# Sequence changes in a minibinder against a DUF3891 family protein

The target was a DUF3891 family protein from Flavobacteriaceae; the sequence used may be one domain of it. The binder was a 71-residue minibinder. Every structure and every outcome described here was computed, and none was measured in a laboratory.

Target sequence: MLINFIEKGLEVITHPAHGLLSGKIAQEIHPQFRYINWLETLIAIVEHDDEQLSPEKKNSISKIGMPLDFLRNTLPPEKALIHARAVFDKVFLKSSWAAMLLSYHLEFLYEDAAKESKEFKEFLDDMKQFRIVTSNLHQVELADMKSLYQIMVFSDRLSLVLCQNEVPELGRKLEINQSIEDEQFFISQQNDDSLNVEPWVFKRNNFELFIDTRIIAEIKFKDENEFTQQLMSAPLHLKKWRFSKPSQ

Starting binder sequence: MFDIVLYEKGNEEYVSLYFKEEWYDKKSGKLVSIYVKVEKVKPEEFSPEELKKMIKKLKKLEKAALKKLLK

Structure prediction before any mutation:
Amino acid sequence: MLINFIEKGLEVITHPAHGLLSGKIAQEIHPQFRYINWLETLIAIVEHDDEQLSPEKKNSISKIGMPLDFLRNTLPPEKALIHARAVFDKVFLKSSWAAMLLSYHLEFLYEDAAKESKEFKEFLDDMKQFRIVTSNLHQVELADMKSLYQIMVFSDRLSLVLCQNEVPELGRKLEINQSIEDEQFFISQQNDDSLNVEPWVFKRNNFELFIDTRIIAEIKFKDENEFTQQLMSAPLHLKKWRFSKPSQ
Amino acid sequence: MFDIVLYEKGNEEYVSLYFKEEWYDKKSGKLVSIYVKVEKVKPEEFSPEELKKMIKKLKKLEKAALKKLLK
């Protein structure tokens, strides 16, 4: 769960909703940056985080009754590997291309864990071999697959920035990352409250993105069951962002 | 955006809110950051109403700090 503390209480965004927003961002990127198998690429981007929502982990309550954000919950290496395999296998049943892109993301997430876990290292080594097999299957270069992965890198980071309310006010620029075409990307809020991404990488000069959020007025809960019950019954709201390319 | 910190002092727990922002300053060409913290409260005093008060105070402190920095 991504949890924001707001004046009304808690704003909660699920990982699948963050994944969907990542895919919506990728779909707005100018087609000149796309590569083959674009639908499979979007599927990889949307589903990259679907298995990270363990109810036991994400819904933990502190001893003062406050829910813990996903950044404060980590899985033991054995459980993390089980989840990584499940995400990969689920995507692989749809598409080897989508699973290949996901494999880059899994390497990014778990390369440090692989230094301390033989089983994780073997999994990531299998992912490297899988990328070679996939490049041969589709008769493409590994470098082109890695370049396509940069769209996921950009889209995932931008989605998190939006979901976590990280965009600063007053025209200040926040660094997104270095990704698509080795460009350094920045986001800023403009005077009309629209968002600019510099350099502008999108096809449309004006568009809106949205996802579901849940707003809970309570900030303390008796136990994990009460939090889950209130989360599942909480009113849905639309969290929206308007993007607009600035005039010269 | 802000985060909540739970901490202990003398066997008691406290809640504190802080705000950290980081951005690219075009004039200097460097990453710039600010950190603003509102005072801690005991867990029993931390309520939706107190959260709202703490957020408002944090936003005022943020604006004051930014006014100095962005002159």
């Amino acid at each position: 769960m991504l949890i924001n503390f707001i004046e009304k209480g808690l704003e909660v965004i699920t990982h699948p909703a963050h994944g969907l927003l990542s895919g919506k961002i990728a779909q707005e990127i100018h087609p000149q940056f796309r590569y083959i198998n674009w639908l499979e690429t979007l599927i990889a981007i949307v589903e990259h985080d679907d298995e990270q929502l363990s109810p036991e982990k994400k819904n933990s309550i502190s001893k003062i009754g406050m829910p813990l954000d996903f950044l404060r919950n980590t899985l033991p290496p054995e459980k993390a590997l089980i989840h990584a395999r499940a995400v990969f296998d689920k995507v692989f049943l749809k598409s080897s291309w989508a699973a290949m892109l996901l494999s880059y993301h899994l390497e990014f997430l778990y390369e440090d864990a692989a230094k301390e876990s033989k089983e994780f290292k073997e999994f990531l080594d299998d992912m490297k071999q899988f990328r070679i097999v996939t490049s041969n299957l589709h008769q493409v270069e590994l470098a082109d697959m890695k370049s396509l992965y940069q769209i996921m890198v950009f889209s995932d980071r931008l989605s998190l920035v939006l979901c976590q309310n990280e965009v600063p006010e007053l025209g200040r620029k926040l660094e997104i990352n270095q990704s698509i075409e080795d460009e350094q990307f920045f986001i800023s809020q403009q005077n009309d409250d629209s968002l600019n991404v510099e350099p502008w990488v999108f096809k449309r000069n004006n568009f809106e993105l949205f996802i579901d959020t849940r707003i809970i007025a309570e900030i303390k809960f008796k136990d994990e069951n009460e939090f889950t019950q209130q989360l599942m019954s909480a009113p849905l709201h639309l969290k929206k962002w308007r993007f607009s390319k600035p005039s010269q | 955006m802000f985060d909540i910190v739970l901490y202990e002092k003398g066997n008691e727990e406290y809640v504190s809110l802080y705000f950290k922002e980081e951005w690219y300053d075009k004039k200097s060409g460097k990453l710039v950051s600010i950190y603003v913290k509102v005072e801690k409260v005991k867990p029993e005093e931390f309520s939706p109403e107190e959260l709202k008060k703490m957020i408002k105070k944090l936003k005022k402190l943020e604006k004051a700090a930014l006014k100095k920095l962005l002159k």

## The site and the starting interface

The target site was mostly loops and strands, and it mixed greasy and charged residues. F5, I6, I64, M66 and I219 offered apolar surface. E7, E166, E169 and E175 carried negative charge, while K63, R72, R172, K173 and K220 carried positive charge.

The binder met this surface with strands 1 and 2, a loop and one long helix. On strand 1, D3 formed a salt bridge with the target's R72, I4 packed against F5 and M66, and E8 paired with K63. On strand 2, E13 also paired with K63, E21 paired with R172, and the backbone of Y24 hydrogen-bonded to the backbone of K173 while the residue packed against F186. In the loop before the helix, F46 packed against M66, I219 and K220. Along the helix, L51 covered F5, G9 and I219, I55 lay against I6 and E7, K59 paired with E7, and L66 and L70 rested on R172.

Each trial below was compared with the working design, meaning the best design up to that point.

## Trial 1: K26->D + S47->M

Two loop residues were swapped together, K26->D and S47->M. The pair came out ahead in the prediction, and both swaps were carried forward. Before the change, the binder's K26 sat close to the target's K173, placing two positive charges near each other. D26 formed a salt bridge with K173 instead. S47 had made only slight contact with I219, whereas M47 packed against K220. Replacing a repulsion with an attraction probably helped, but the two swaps were not separated, so neither can be given the credit.

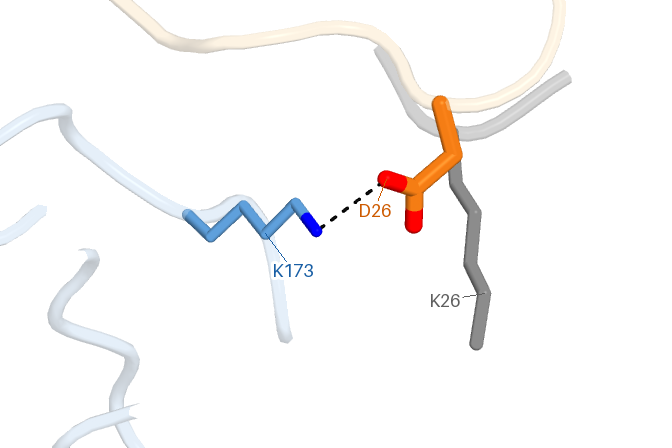
The K26->D swap near target residue K173, with the old side chain in gray, the new one in orange and the target residue in blue. The close-ups each come from a single predicted structure, whose polar contacts are dashed; some don't hold up in repeat predictions, and the text doesn't count them.

## Trial 2: F46->T + P48->D

This trial changed F46->T in the loop and P48->D at the start of the helix. The variant ranked far lower than the working design, and neither swap was kept. F46 had packed against M66, I219 and K220, with its backbone hydrogen-bonded to K220, and P48 had packed against I219. The model gave no reliable placement for the variant, so its new contacts are unknown. Both swaps put polar groups where apolar ones had faced I219, which may have cost the interface some of its greasy contact.

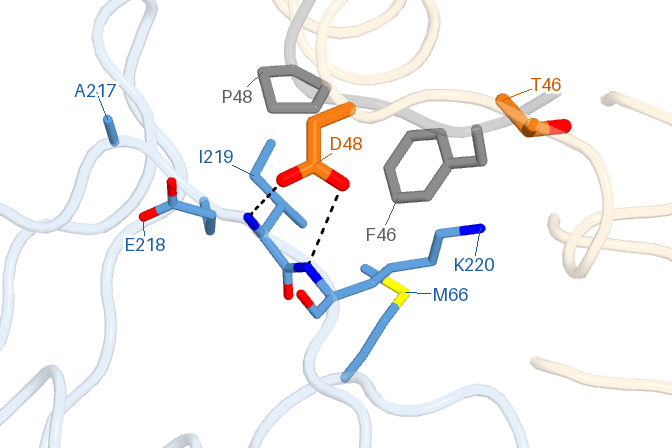
The P48->D and F46->T swaps beside target residues M66, A217, E218, I219 and K220.

## Trial 3: E13->K + E21->A + F46->M + L66->M

Four positions changed at once: E13->K and E21->A on strand 2, F46->M in the loop and L66->M on the helix. The combination was predicted to bind much more weakly, and the working design stood. E13 had formed a salt bridge with K63, E21 had paired with R172, F46 had covered M66, I219 and K220, and L66 had packed against R172. No dependable complex was predicted for the variant, so its contacts cannot be compared. One plausible contributor is K13, which would set a positive charge against the positive K63, but the trial does not isolate it.

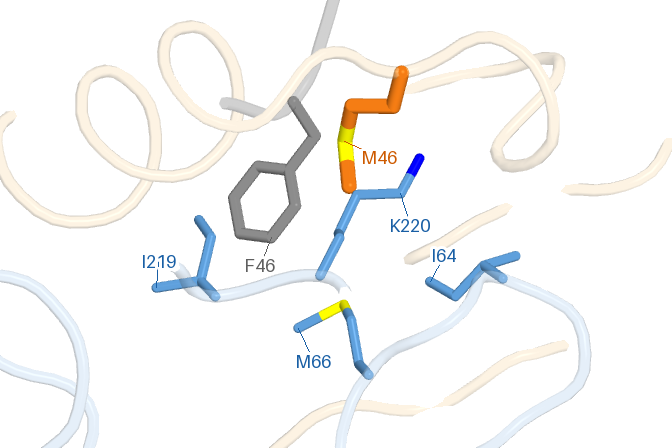
The F46->M swap beside target residues I64, M66, I219 and K220.

## Trial 4: F2->I + D3->L + E22->I + Y24->E

The swaps here fell on the two strands facing the target: F2->I and D3->L on strand 1, and E22->I and Y24->E on strand 2. Together they scored far below the working design and were dropped. F2 had packed against F5, and D3 had held a salt bridge with R72. E22 had only grazed P168 and L174, while Y24 had packed against K173 and F186 and paired with K173 through its backbone. The variant's position on the target was too uncertain to read. Losing the negative charge opposite R72 is one possible cause among four simultaneous changes.

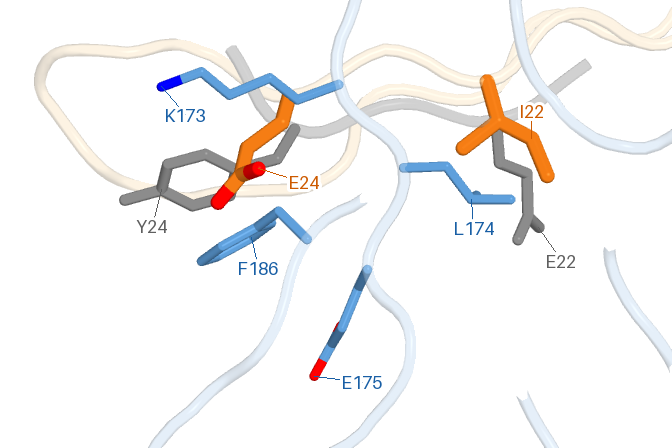
The Y24->E and E22->I swaps beside target residues K173, L174, E175 and F186.

## Trial 5: E8->Y + E44->S

E8->Y on strand 1 was tried together with E44->S in the loop. The result was a large drop in the predicted ranking, and neither swap was retained. In the working design both glutamates made only light contact, E8 with K63 and E44 with K220. The model could not place the variant with confidence. Both swaps removed a negative charge near a target lysine, which may have weakened the attraction, although such light contacts do not account for so large a loss.

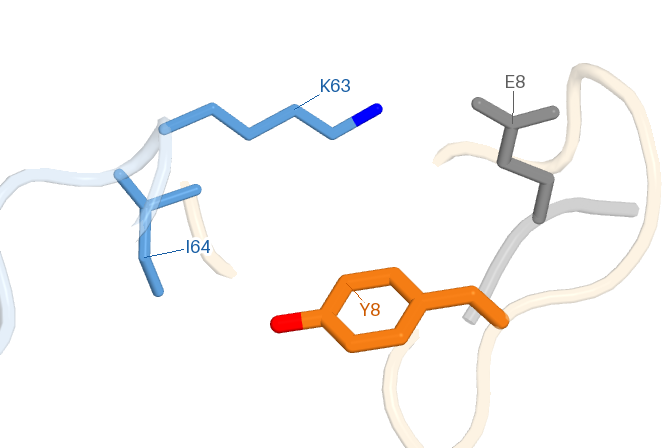
The E8->Y swap near target residues K63 and I64, with the variant laid onto the earlier design's pose.

## Trial 6: L51->Y

A single swap, L51->Y, was made on the face of the helix. It came out behind in the prediction, so L51 was kept. The tyrosine did not lack contacts: it still packed against F5, G9 and I219, reached I6, and hydrogen-bonded through its side chain to the backbone of I6 and G9. The losses were elsewhere. The backbone hydrogen bond from I4 to R72 disappeared, and F46 and M47 no longer packed against K220. The larger side chain may have gained its local contacts by disturbing its neighbors.

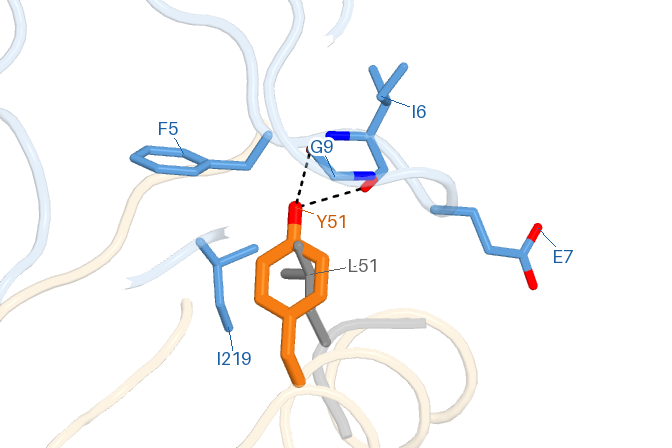
The L51->Y swap among target residues F5, I6, E7, G9 and I219.

## Trial 7: L66->W

Near the end of the helix, L66->W was tested alone. The variant ranked far lower, and the leucine stayed. W66 kept the contact with R172 and added one with L170, while E21 gained packing against P168. F2, at the other end of the interface, lost its contact with F5. The bulk of tryptophan may have suited this spot poorly, but the listed contacts do not explain the size of the drop.

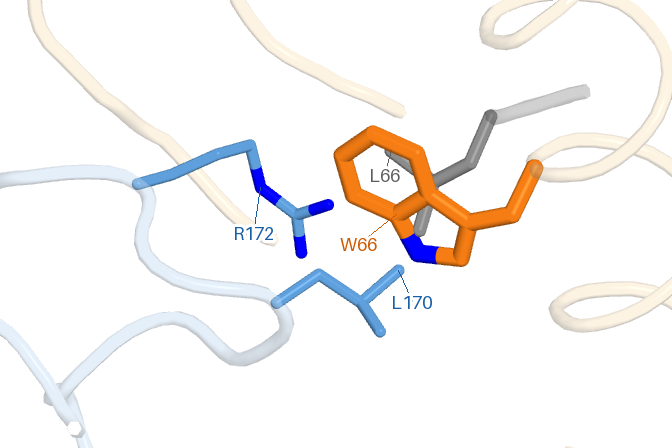
The L66->W swap beside target residues L170 and R172.

## Trial 8: M1->H + F46->M

M1->H, at the start of strand 1, was combined with F46->M in the loop. This pair was predicted to bind more weakly than the working design and was not adopted. M1 had packed against Q164 and E166; H1 moved to N165, packing there and hydrogen-bonding to its backbone. M46 kept its contact with M66 and its backbone hydrogen bond to K220, but lost the packing against I219 and K220. The D3 salt bridge and the I4 backbone hydrogen bond, both to R72, also vanished. The smaller apolar surface of M46 may have contributed, though the effect of H1 cannot be separated from it.

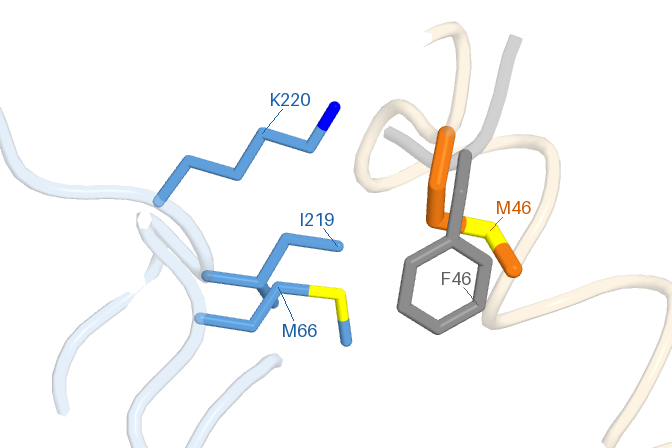
The F46->M swap beside target residues M66, I219 and K220.

## Trial 9: E21->Q

On strand 2, E21->Q removed a charge while nearly preserving the side chain's size. The prediction showed essentially no change, and the working design kept E21. The salt bridge with R172 became a hydrogen bond to the same residue, and Q21 also packed against P168. E62 lost its salt bridge with R172, and F46 lost its contact with K220. A polar side chain that can still bond to R172 appears to have been enough here, even without the charge.

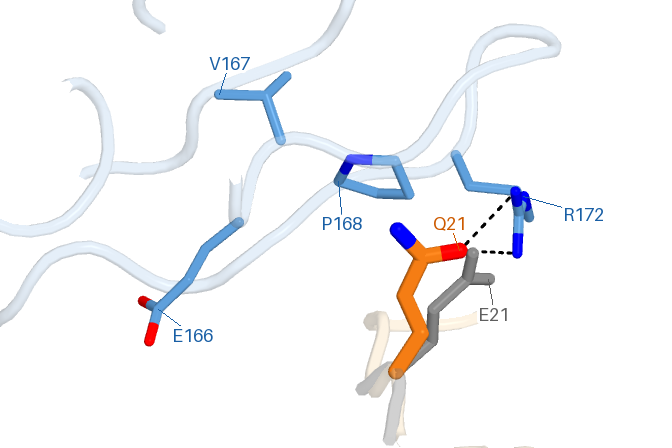
The E21->Q swap beside target residues E166, V167, P168 and R172.

## Trial 10: I55->Y

I55->Y tested a larger, partly polar side chain in the middle of the helix. It scored below the working design, and I55 was retained. Y55 touched the same two target residues as before, I6 and E7. Around it, the salt bridge with E7 passed from K59 to K56, and E62 lost its pairing with R172. The ring therefore brought no new contact of its own, and its extra size may have shifted the charged residues nearby.

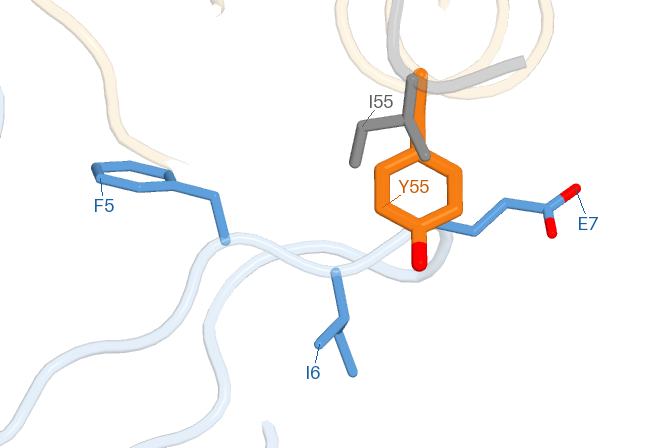
The I55->Y swap beside target residues F5, I6 and E7.

## Trial 11: M47->Y + P48->S + K52->H + L66->K

One loop swap, M47->Y, was joined by three on the helix: P48->S, K52->H and L66->K. The set ranked far lower, and none of it was carried forward. Y47 still packed against K220, and H52 still packed against E7. S48 exchanged the packing against I219 for a side-chain hydrogen bond to the backbone of A217. K66 left R172, forming a salt bridge with E169 and packing against L170. E62 lost its salt bridge with R172 and came close to E169, which is also negative. That repulsion may have added to the loss, but four swaps at once leave the cause open.

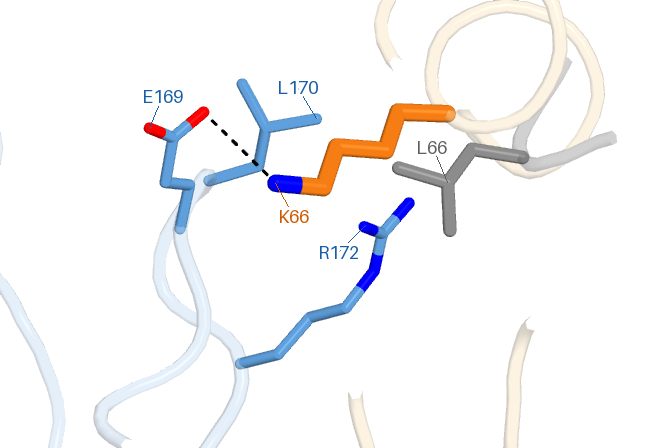
The L66->K swap beside target residues E169, L170 and R172.

## Trial 12: I4->V

I4->V trimmed a strand 1 side chain slightly. The variant came out level with the working design, which kept its isoleucine. V4 still packed against F5 and M66, and its backbone still hydrogen-bonded to R72. The only listed loss was the contact between F2 and F5. Since valine is also apolar and only a little smaller, it probably filled the same role.

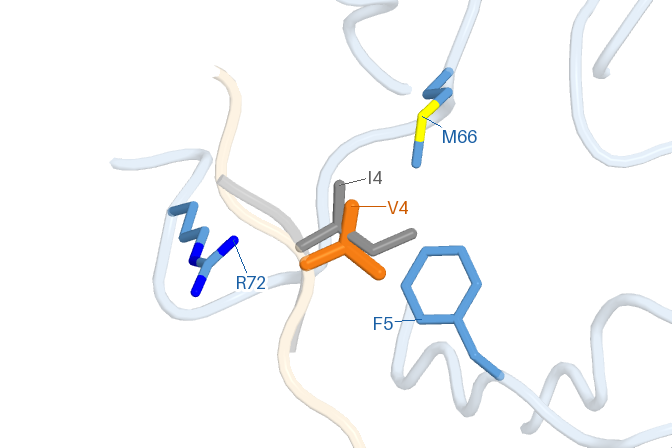
The I4->V swap beside target residues F5, M66 and R72.

## Trial 13: L6->M + L31->R + E62->K + L66->F

Four swaps were spread across the binder: L6->M on strand 1, L31->R on strand 3, and E62->K and L66->F on the helix. The combination was predicted to bind more tightly, and all four entered the working design. M6 kept its packing against I64 but lost contact with K63. L31 had made no steady contact, whereas R31 formed a salt bridge with E175. E62 had paired with R172; K62 paired with E169 instead. F66 packed against R172, as L66 had. M1 and F2 lost their contacts with E166 and F5. The new positive charges facing E175 and E169 offer a reasonable explanation, but the trial cannot say which swap mattered most.

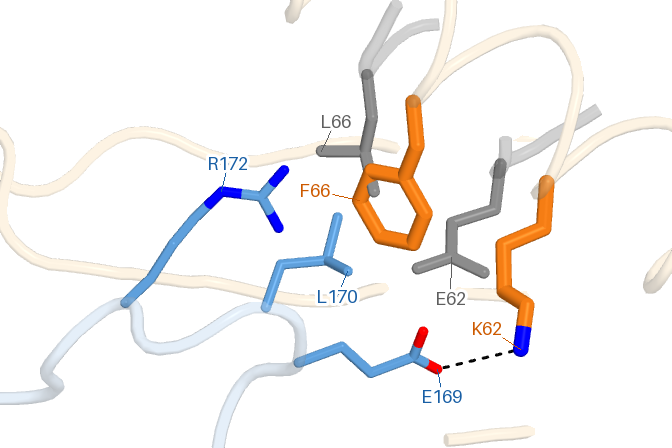
The L66->F and E62->K swaps beside target residues E169, L170 and R172.

## Trial 14: W23->Q + L51->M + K62->Y + L69->Y

W23->Q on strand 2 was combined with three helix swaps: L51->M, K62->Y and L69->Y. The group ranked lower than the working design and was rejected. Q23 kept contact with R172 and added a hydrogen bond, but gave up the packing of W23 against P168. M51 touched the same residues as L51: F5, G9 and I219. Y62 packed against E169 and hydrogen-bonded to R172, though without the salt bridge K62 had made with E169. Position 69 made no steady contact before or after. The lost ion pair may have mattered, but its share is unknown.

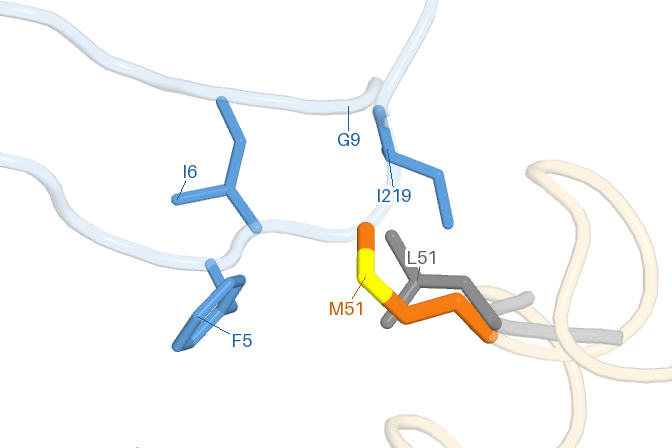
The L51->M swap beside target residues F5, I6, G9 and I219.

## Trial 15: E21->Y + E22->A + Y24->K + I55->F

Three strand 2 residues changed, E21->Y, E22->A and Y24->K, along with I55->F on the helix. The variant scored far below the working design, and all four swaps were discarded. E21 had paired with R172 and packed against P168 and E169. Y24 had packed against K173, E175 and F186, and I55 had lain against I6 and E7. E22 had made only light contact. No trustworthy arrangement of the variant emerged, so its contacts stay unknown. Losing the aromatic ring at position 24 is a possible factor.

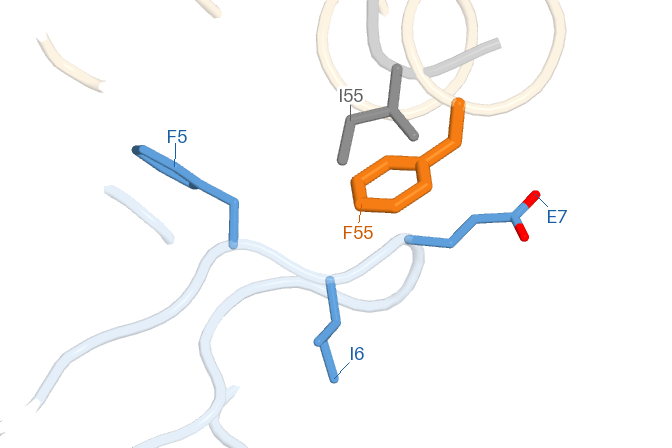
The I55->F swap beside target residues F5, I6 and E7.

## Trial 16: F66->L

F66->L restored leucine at position 66 while leaving the other accepted swaps in place. It came out ahead in the prediction and became part of the working design. L66 packed against R172, just as F66 had. Around it, L70 regained contact with R172, and R31 packed against E175 as well as pairing with it. E21 moved out of its close approach to the like-charged E169, giving up a hydrogen bond to that residue's backbone. The smaller, flexible leucine may simply have fitted this spot better than an aromatic ring.

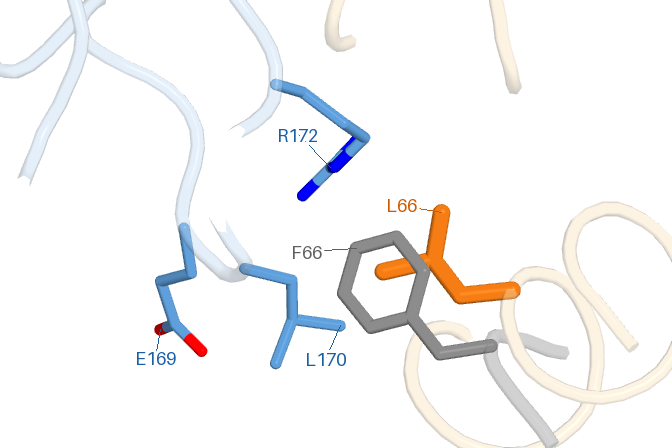
The F66->L swap beside target residues E169, L170 and R172.

## Trial 17: E44->L

E44->L replaced a charged loop residue with an apolar one. The variant was predicted to bind much more weakly, and E44 was kept. Both side chains made only slight contact with K220, and the one listed loss was the packing of L17 against F5. Removing a negative charge near K220 may have been unfavorable, but the contacts do not explain so large an effect.

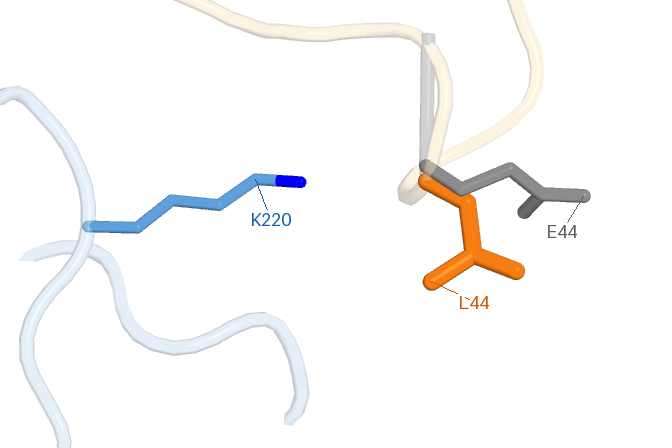
The E44->L swap near target residue K220.

## The final design

The best design overall was the one reached in trial 16. It differed from the start by L6->M, K26->D, L31->R, S47->M and E62->K, and it ranked far higher than the starting design in the prediction.

Final binder sequence: MFDIVMYEKGNEEYVSLYFKEEWYDDKSGKRVSIYVKVEKVKPEEFMPEELKKMIKKLKKLKKAALKKLLK

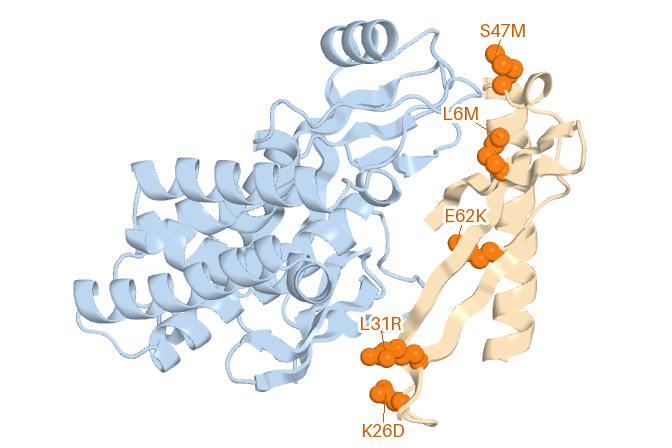
The whole final complex, with the target in pale blue, the binder in pale orange and the side chains that differ from the start as orange spheres.

## What this target wants from a binder

The predictions favor matching charge to charge around the rim of the site. In the final design, D3 faced R72, E8 and E13 faced K63, D26 faced K173, R31 faced E175, K59 faced E7 and K62 faced E169. The swaps at 26, 31 and 62 arrived in winning combinations, so their separate contributions are unproven. Like charges are best kept apart, as K26 near K173 and the losing combination with K13 opposite K63 both suggest. At position 21 the charge itself looked dispensable, because glutamine did as well as glutamate.

The center favors apolar side chains of moderate size. I4 covered F5 and M66, and valine served equally well. L51 and I55 lay over F5, I6 and neighboring residues, and tyrosine was worse at either position when tested alone. F46 and P48 packed near I219; every replacement tried there lost, but always alongside other swaps, so keeping them is prudent rather than proven.

At position 66, against R172, leucine is the favored choice: tryptophan lost badly on its own, and returning from phenylalanine to leucine brought a gain. Y24, whose backbone paired with K173, is also best left alone, though its replacements were tested only in groups. E44 deserves caution too, since leucine there was costly for reasons the contacts do not reveal.

Extra contacts alone were a poor guide. Y51 and W66 both touched more of the target and still ranked lower, so a new side chain should also leave its neighbors' contacts intact.